The target was the albumin domain of vitamin D-binding protein from Bos taurus.

Target sequence: FSLLTIMTNRICSQYAAYGKEKSRLSHLIKFAQKVPTAHLEDVLPLAEDITTILSKCCDSVSEDCIKELPEYAVKLCDNLSTKNSKFKDCCQEKTPMEIFVCAYFMPASPNPELPDVKLPMNKDVCDEGNTKVLDQYIFELSRKTQIPEVFLTKILESTLKSLDECCHSESSTACLNAKGPQLTR

Starting nanobody, numbered sequentially along its chain: QVQLQESGGGLVQAGGSLRLSCTTSGFGSIFGALSWFRQAPGEEREFVGAIRRVTGKTDYADSVKGRFTISRDNAKNTFYLQMNSLKTEDTAVYYCARTALRGGELIIDVWGQGTQVTVSS

Folding the sequences together gives this model.
């Protein structure tokens, strides 16, 4: 089997295990760590786009994904090649399949000069539709800390459980102020 | 836009069991809950139970405690109502709902279309 086929099967297996939202967050984390010079607005639509592609092509036969993922990788180049020199290198003089492979294997690029990450500690984090605050937090944590995704996911799950407790407590603001996460350990 | 779809309703004899499913199509309030409600003919819709999205903590109406269990499969964006020891008074249209936390209160922002459960004597 080709490398593209193997990678596509792994991506679809992960999508099946994660579901749509966790897959979206995983891709957001990956972009943040690979392209820390980008901003959330550059990468969030790309994370949403790939999970939409996977929700369609992973249902039946992953061969449809083999066609769509290289085309998606070309769109990545259009959006991100000006934001990161290593990603720009992935995009030069390559077929769509080669771009996808290069981007898939791109390592995290730590950037210790980024500002310290703070979770906004007001009750707006609790309100309906305020997921953009959490997306911004997760993005900044991912690009600043460069913690491997598996450990970052556990930290985020613990943080979300603490936020859930605070959002249901009698004084959510006091609870939130007491719970600020440690991001650079 | 979030959409909810129930399935699994049907006819069952008293003392029997049935499992309802609710699949969500989108992402919404992380700190809300996914809930089951039911409505018998000529009655108001009543709360059956809920599960919080993040923690999985459950809460049930007294009339169903010990008989009904709510669970979730986040990978499939699906949550379930397992109904055991069914009684004829459990006959109703069952709705799944998404609740959001707003201003310290749980509010319902999305309803499913409902699935009929009929418990015969």
């Amino acid at each position: 089997f080709s490398l593209l086929t193997i990678m596509t099967n792994r991506i679809c297996s992960q999508y099946a295990a994660y579901g749509k939202e966790k897959s979206r967050l995983s891709h957001l984390i990956k972009f943040a760590q690979k392209v820390p010079t980008a901003h959330l607005e550059d990468v969030l639509p790309l994370a949403e786009d790939i999970t939409t592609i996977l929700s369609k092509c992973c249902d039946s036969v992953s061969e449809d994904c083999i066609k769509e993922l290289p085309e998606y990788a070309v769109k990545l180049c259009d959006n991100l090649s000006t934001k990161n020199s290593k990603f720009k290198d992935c995009c030069q003089e390559k077929t769509p399949m080669e771009i996808f492979v290069c981007a898939y294997f791109m390592p995290a690029s730590p950037n210790p000069e980024l500002p310290d990450v703070k979770l906004p500690m007001n009750k707006d984090v609790c309100d309906e539709g305020n997921t953009k605050v959490l997306d911004q937090y997760i993005f900044e944590l991912s690009r600043k800390t460069q913690i491997p995704e598996v450990f970052l996911t556990k930290i985020l799950e613990s943080t979300l459980k603490s936020l859930d407790e605070c959002c249901h407590s009698e004084s959510s603001t006091a609870c939130l102020n007491a719970k600020g996460p440690q991001l650079t350990r | 836009q979030v959409q909810l779809q129930e399935s699994g309703g049907g006819l069952v004899q008293a003392g029997g069991s049935l499992r309802l499913s609710c699949t969500t199509s989108g992402f919404g309030s992380i700190f809300g809950a996914l809930s089951w409600f039911r409505q018998a003919p000529g009655e108001e819709r009543e709360f059956v139970g809920a599960i919080r999205r993040v923690t999985g903590k459950t809460d049930y109406a007294d009339s169903v405690k010990g008989r009904f269990t709510i669970s979730r499969d986040n990978a499939k964006n699906t949550f379930y109502l397992q109904m055991n020891s069914l009684k004829t008074e459990d006959t109703a249209v069952y709705y799944c709902a998404r609740t959001a936390l707003r201003g310290g209160e749980l509010i319902i922002d999305v309803w499913g279309q409902g699935t009929q459960v009929t418990v015969s004597s």

Every structure and every effect of a swap described here was predicted by computer, not measured.

## Trial 1: D109L

The starting nanobody had no reliably predicted position on the target, so its contacts were unknown. D109L traded an acid in its CDR3 loop for a hydrophobic side chain. The swap was expected to make no real difference, and with the placement still uncertain, the start remained the running best.

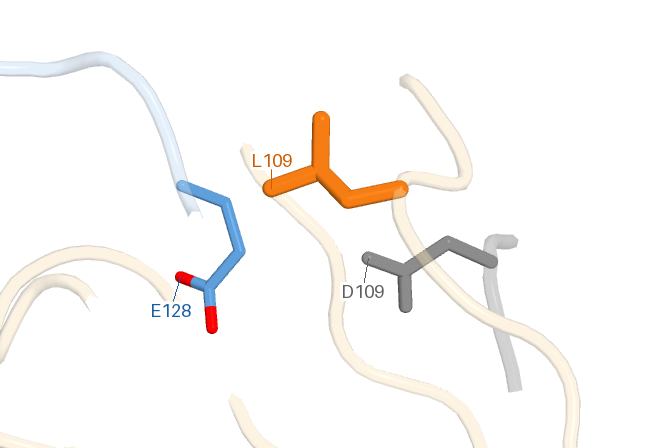
D109L with target E128, showing the old side chain in gray, the new one in orange and the target in blue. Throughout, dashed lines are the polar contacts of just the one model drawn; only those that persist from model to model count as bonds in the text.

## Trial 2: I30F+F31I+E105G+I107E

These swaps exchanged two hydrophobic neighbors in CDR1 and moved an acid along CDR3. Together they were expected to hurt. No dependable contacts emerged to explain why.

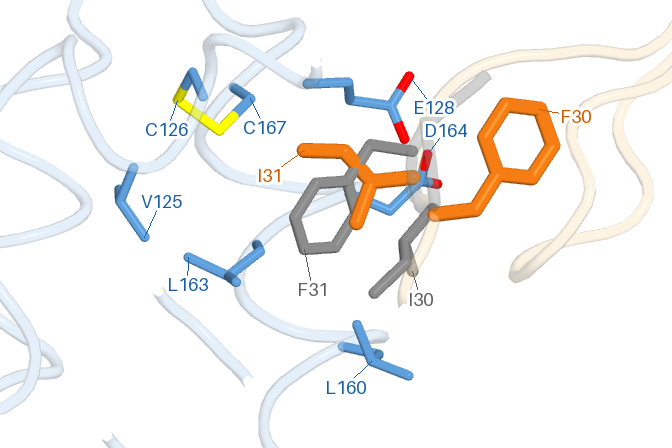
F31I and I30F with target residues including C126, L160 and L163.

## Trial 3: S29Y+A100S+L101Y

This trial put tyrosines in CDR1 and CDR3, along with a small hydroxyl side chain at binder position 100. The combination was expected to hurt, and the nanobody still had no clear site.

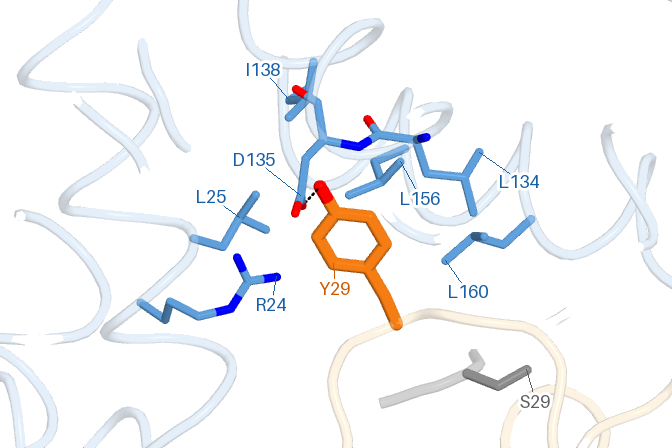
S29Y with target R24, L134 and L160, the old binder overlaid on the new pose.

## Trial 4: R52N

In CDR2, a long, positive arginine became a short, neutral asparagine. That was expected to hurt, although the complex was too uncertain to suggest a cause.

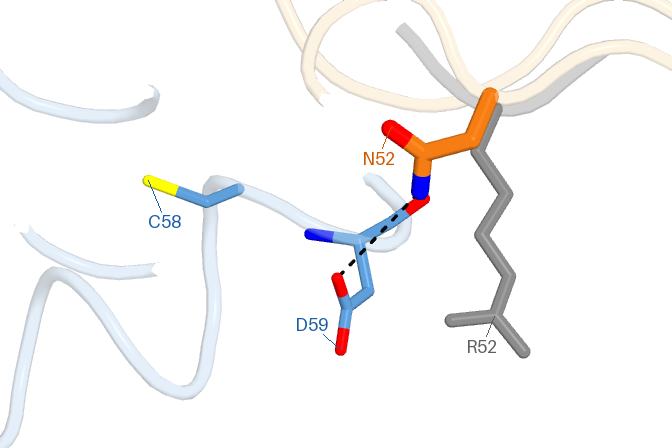
R52N with target C58 and D59, the old binder overlaid on the new pose.

## Trial 5: G32Y+L101Y

Tyrosines replaced a flexible CDR1 glycine and a CDR3 leucine. The pair was expected to hurt, again without contacts that could be trusted.

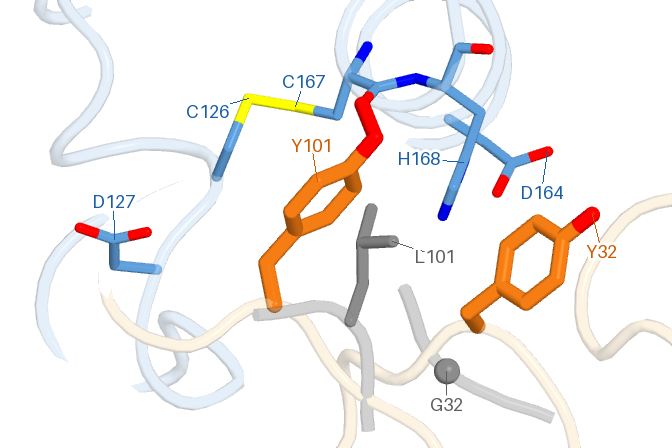
L101Y and G32Y with target C126, D164, C167 and H168.

## Trial 6: L101F

The same CDR3 leucine became phenylalanine. This swap was expected to help, giving a new running best with a well-defined position on the target. F101 rested against target C126, C167 and H168, and its backbone hydrogen-bonded to that of target E128. A flat ring probably covered this patch better than branched leucine, though tyrosine had not sufficed alongside other swaps.

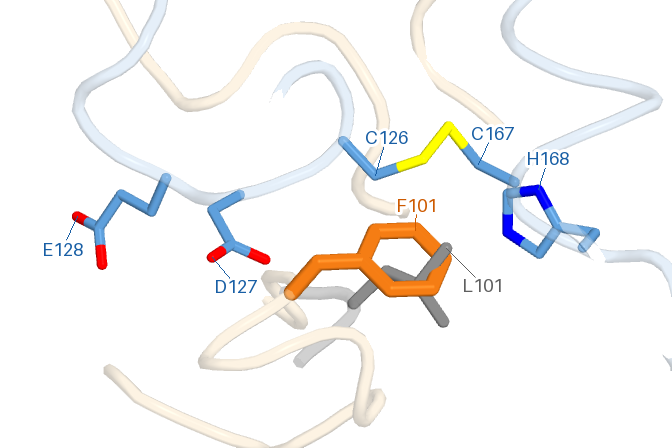
L101F with target C126, E128, C167 and H168.

## Trial 7: S29Y+R53N+V54W+F101Y

In CDR1, S29 touched target E128. In CDR2, R53 had no consistent partner, while V54 met target L160, K161 and D164. F101 lay on the target's cysteine patch.

The four swaps were expected to help and were all kept. Y29 lay along target C126, D127 and E128 and hydrogen-bonded to the V125 backbone. W54 spread across target K22, L25, E157, L160 and K161, Y101 stayed on the cysteines, and N53 found no lasting contact. The larger rings plausibly buried more surface, but no single swap could be credited.

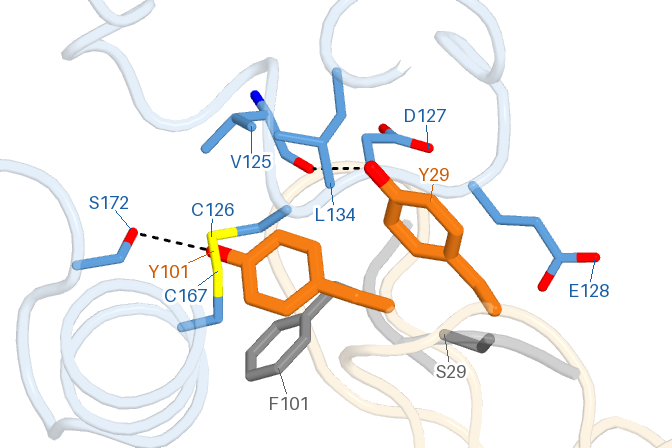
F101Y and S29Y with target V125, C126, D127, E128 and C167.

## Trial 8: W54F+R102I+G104R

W54 covered the patch around target L160. In CDR3, R102 formed a salt bridge with target E128, and G104 grazed target D127. Changing all three was expected to hurt badly. The nanobody lost its defined placement, perhaps because a smaller ring and a relocated positive charge weakened two attachment points at once.

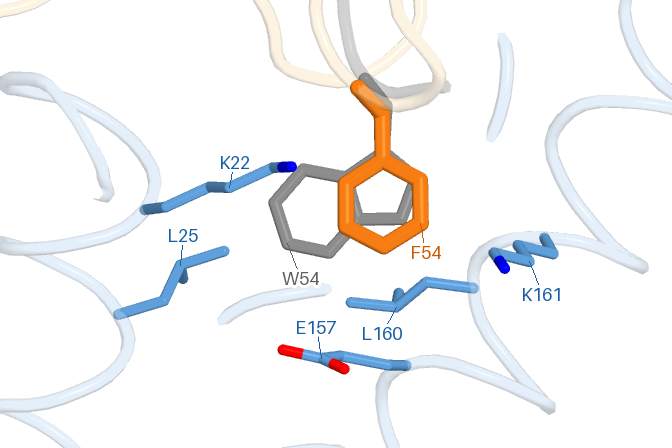
W54F with target K22, L25, E157, L160 and K161.

## Trial 9: G32Y+D109H

Binder G32 only brushed target H168, while D109 held its negative charge close to target E128. The pair was expected to help and joined the running best.

Y32 hydrogen-bonded to target E21, and H109 settled against E128. Gaining a polar contact and relieving repulsion likely outweighed the losses, which included binder R52's salt bridge to target D164. Removing the same acid had made no difference in trial 1, possibly because that nanobody lacked a settled site.

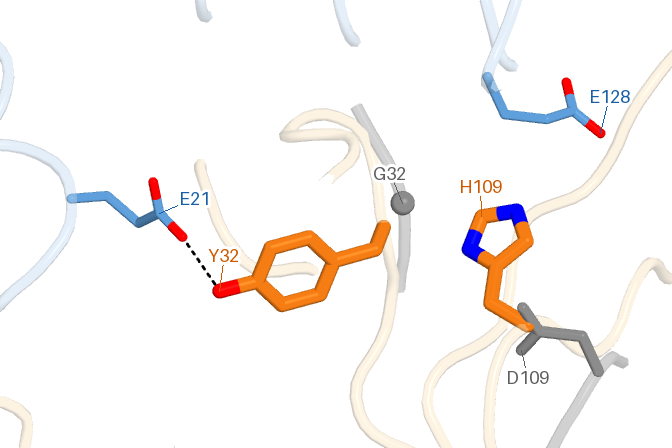
G32Y and D109H with target E21 and E128.

## Trial 10: G26E+F27Y+N53R+I107R

In CDR1, the G26 backbone hydrogen-bonded to target K20, and F27 nestled among the target's helical residues K20, R24, E48 and T51. Binder N53 and I107 skimmed target E21 and E128, respectively. This set was expected to hurt severely and left no reliable complex. Extra bulk and polarity at positions 26 and 27 may have spoiled a close fit.

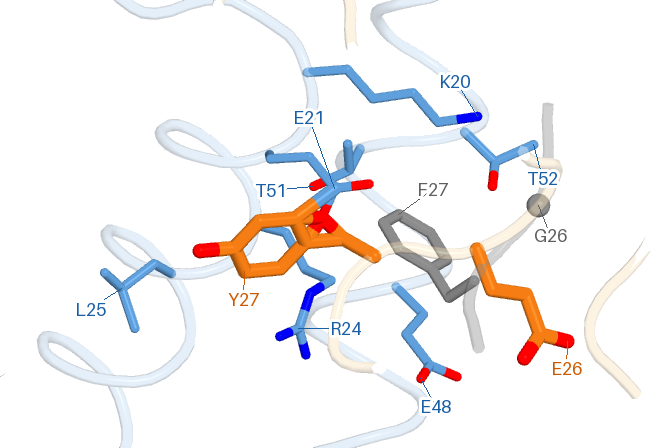
F27Y and G26E with target K20, R24, E48 and T51.

## Trial 11: Y32K+R98Q

Y32 was hydrogen-bonded to target E21, and CDR3's R98 sat near another positive charge, target K20. The swaps were expected to hurt greatly, and the placement became uncertain. Offering E21 a lysine and removing a repulsion both made electrostatic sense, so side-chain shape may have mattered more than charge.

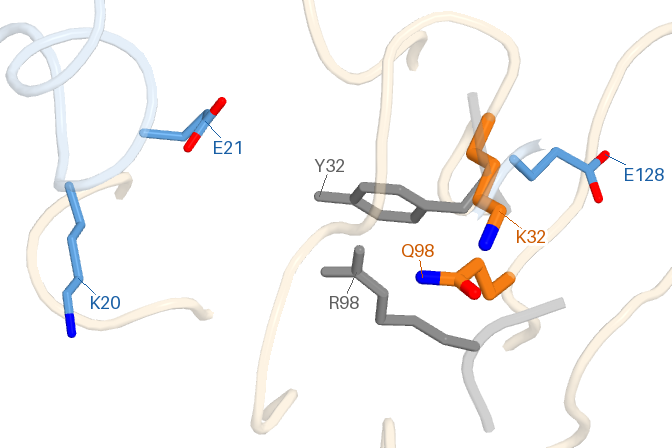
Y32K and R98Q with target K20, E21 and E128.

## Trial 12: Y29V+F31M+W54K+R102W

Y29 and R102 gripped the target loop at C126 and E128. CDR1's F31 sat against target L134, L160, L163, D164 and C167, sharing L160 and D164 with W54. Replacing all four was expected to hurt badly. No clear pose survived, probably because three fitted rings and a salt bridge vanished together.

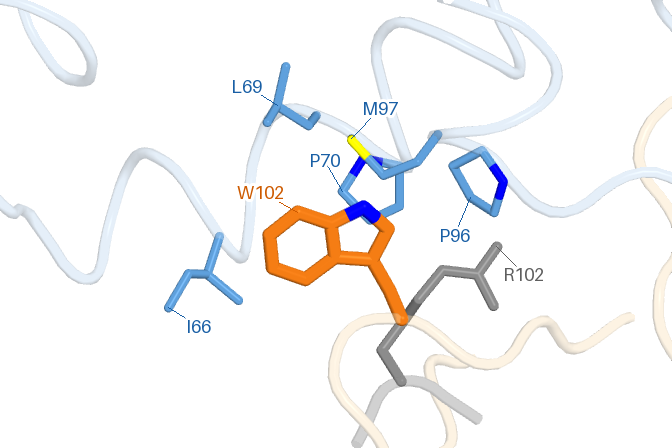
R102W with target I66, L69 and M97, the old binder overlaid on the new pose.

## Trial 13: Y29H+Y101Q

Y29 hydrogen-bonded to the backbone of target C126, while Y101 leaned on target H168. These two swaps were expected to hurt a great deal. The complex lost definition, suggesting that smaller, more polar side chains could not replace both tyrosines.

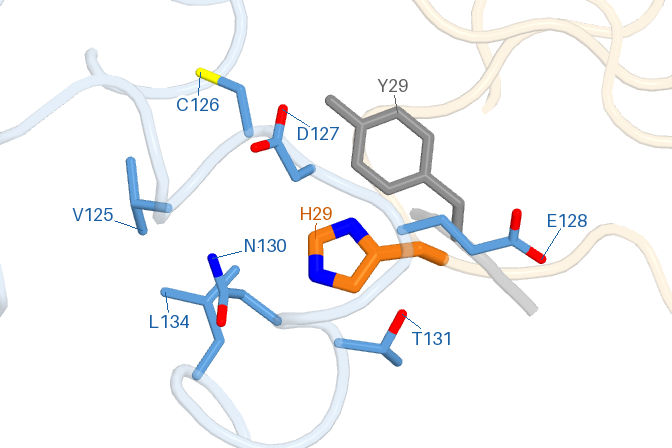
Y29H with target V125, C126, D127 and E128.

## Trial 14: Y29S+W54V

This trial returned two positions to their starting residues, removing Y29 from the target's C126 loop and W54 from its L160 helix. It was expected to hurt, though the nanobody stayed docked.

S29 contacted only target E128, V54 reached only target L160, K161 and D164, and binder R102 lost its salt bridge. The shrunken contacts supported the idea that the two rings, as a pair, contributed by covering more surface.

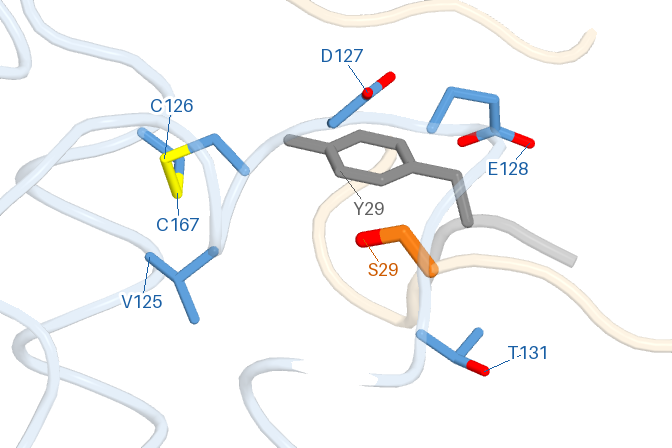
Y29S with target C126, D127 and E128.

## Trial 15: G26E+F27W+F31K+W54E

G26 and F27 held target K20, while F31 and W54 covered the surface around target L160. The set was expected to hurt severely, and the nanobody adopted a different pose. W27 and E54 had no steady partners, K31 grazed target Q92, and E26 sat near the like-charged target D78. Charged side chains were likely poor substitutes for rings against the target's leucines.

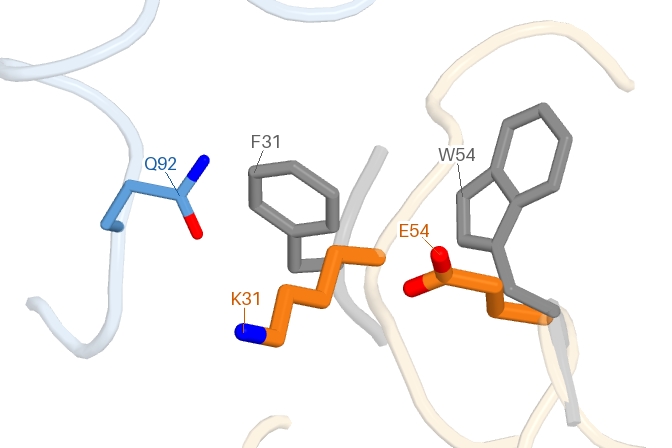
F31K and W54E with target Q92, the old binder overlaid on the new pose.

## Trial 16: G26Q+Y32N+W54M

G26 and Y32 supplied hydrogen bonds to target K20 and E21, and W54 spanned from target E21 to the L160 helix. Swapping them was expected to hurt sharply, with no trustworthy placement left. The loss of two rings was one possible cause, and the loss of glycine's backbone freedom another.

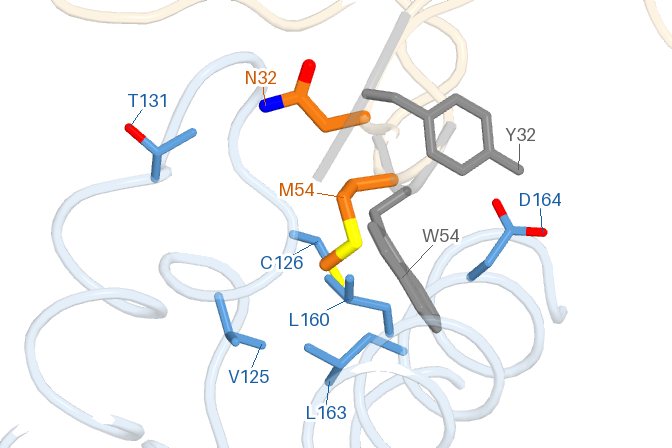
W54M and Y32N with target C126, L160 and D164, the old binder overlaid on the new pose.

## Trial 17: L34V+A100S+I107R

CDR1's L34 had no regular target contact, while CDR3's A100 and I107 lightly touched target H168 and E128, respectively. The trio was expected to help and was carried forward.

S100 hydrogen-bonded to target E128, and the binder's framework residue N77 gained a hydrogen bond to the target K20 backbone. V34 still lacked a partner, and R107 only brushed E128, though its charge may have suited that acidic loop. The new bonds offered a plausible explanation, but the swaps were not tested separately.

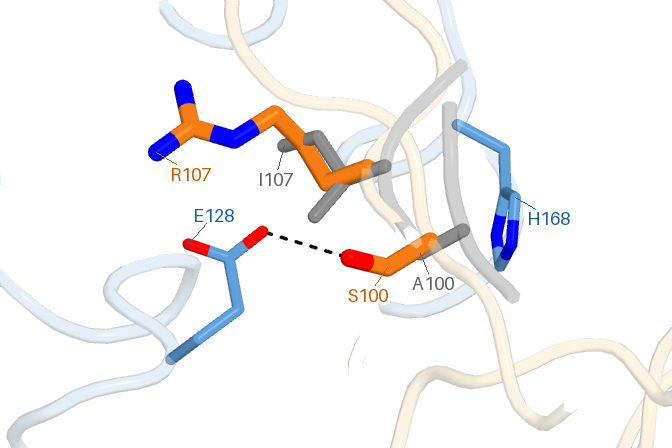
A100S and I107R with target E128 and H168.

## Trial 18: Y32N

Binder Y32 both pressed against target E21 and hydrogen-bonded to it. On its own, the swap to asparagine was expected to hurt badly, and the pose became unreliable. Asparagine may have been too short to reach E21. Since earlier designs had docked with glycine here, it may also have disturbed the loop's shape.

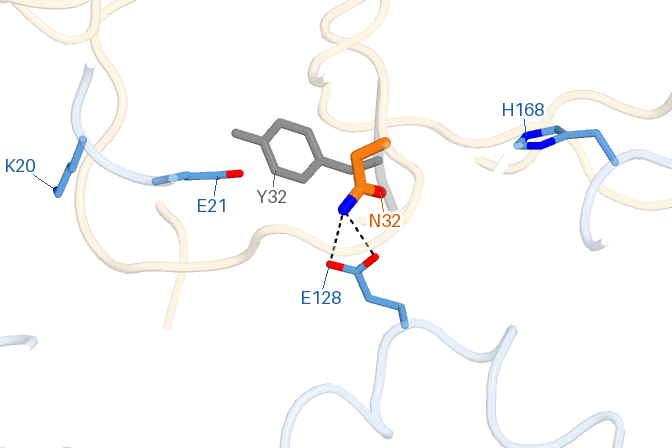
Y32N with target K20, E21, E128 and H168.

## What the target wanted

The best design came from trial 17 and was predicted to be far better than the start. It carried S29Y+G32Y+L34V+R53N+V54W+A100S+L101Y+I107R+D109H.

Final sequence: QVQLQESGGGLVQAGGSLRLSCTTSGFGYIFYAVSWFRQAPGEEREFVGAIRNWTGKTDYADSVKGRFTISRDNAKNTFYLQMNSLKTEDTAVYYCARTSYRGGELRIHVWGQGTQVTVSS

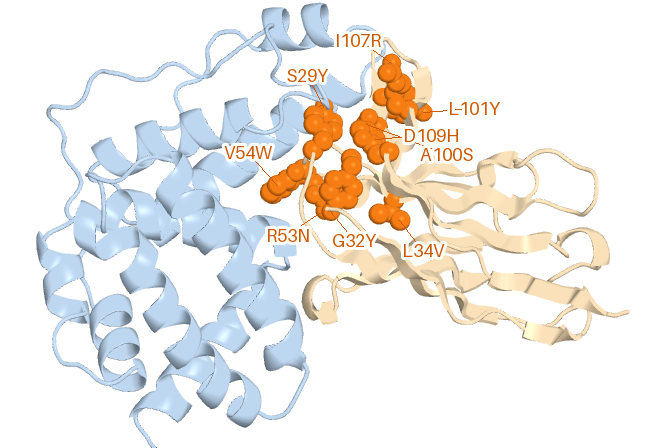
The final complex, with the target in pale blue, the binder in pale orange and the side chains changed from the start as orange spheres.

The predictions favored a binder with a broad aromatic face. F31 and W54 covered the surface around target L160, F27 sat between target K20 and T51, Y29 lined the target's C126 loop, Y32 met target E21, and Y101 touched target H168. Single swaps supported a ring only at positions 32 and 101, with the others inferred from grouped changes. Context mattered too, since every swap from the unfavorable trials 3 and 5 ended up in the best design.

Around the rings, the favored chemistry was polar. The target's acidic D127 and E128 were matched by a positive R102, with the S100 hydroxyl and a non-acidic H109 also meeting E128. Binder G26 and N77 hydrogen-bonded to target K20.

The predictions argued against shrinking the rings, putting charges at binder positions 31 and 54, or leaving an acid beside target E128. They also disfavored every combination that enlarged G26 or removed the arginine at 102.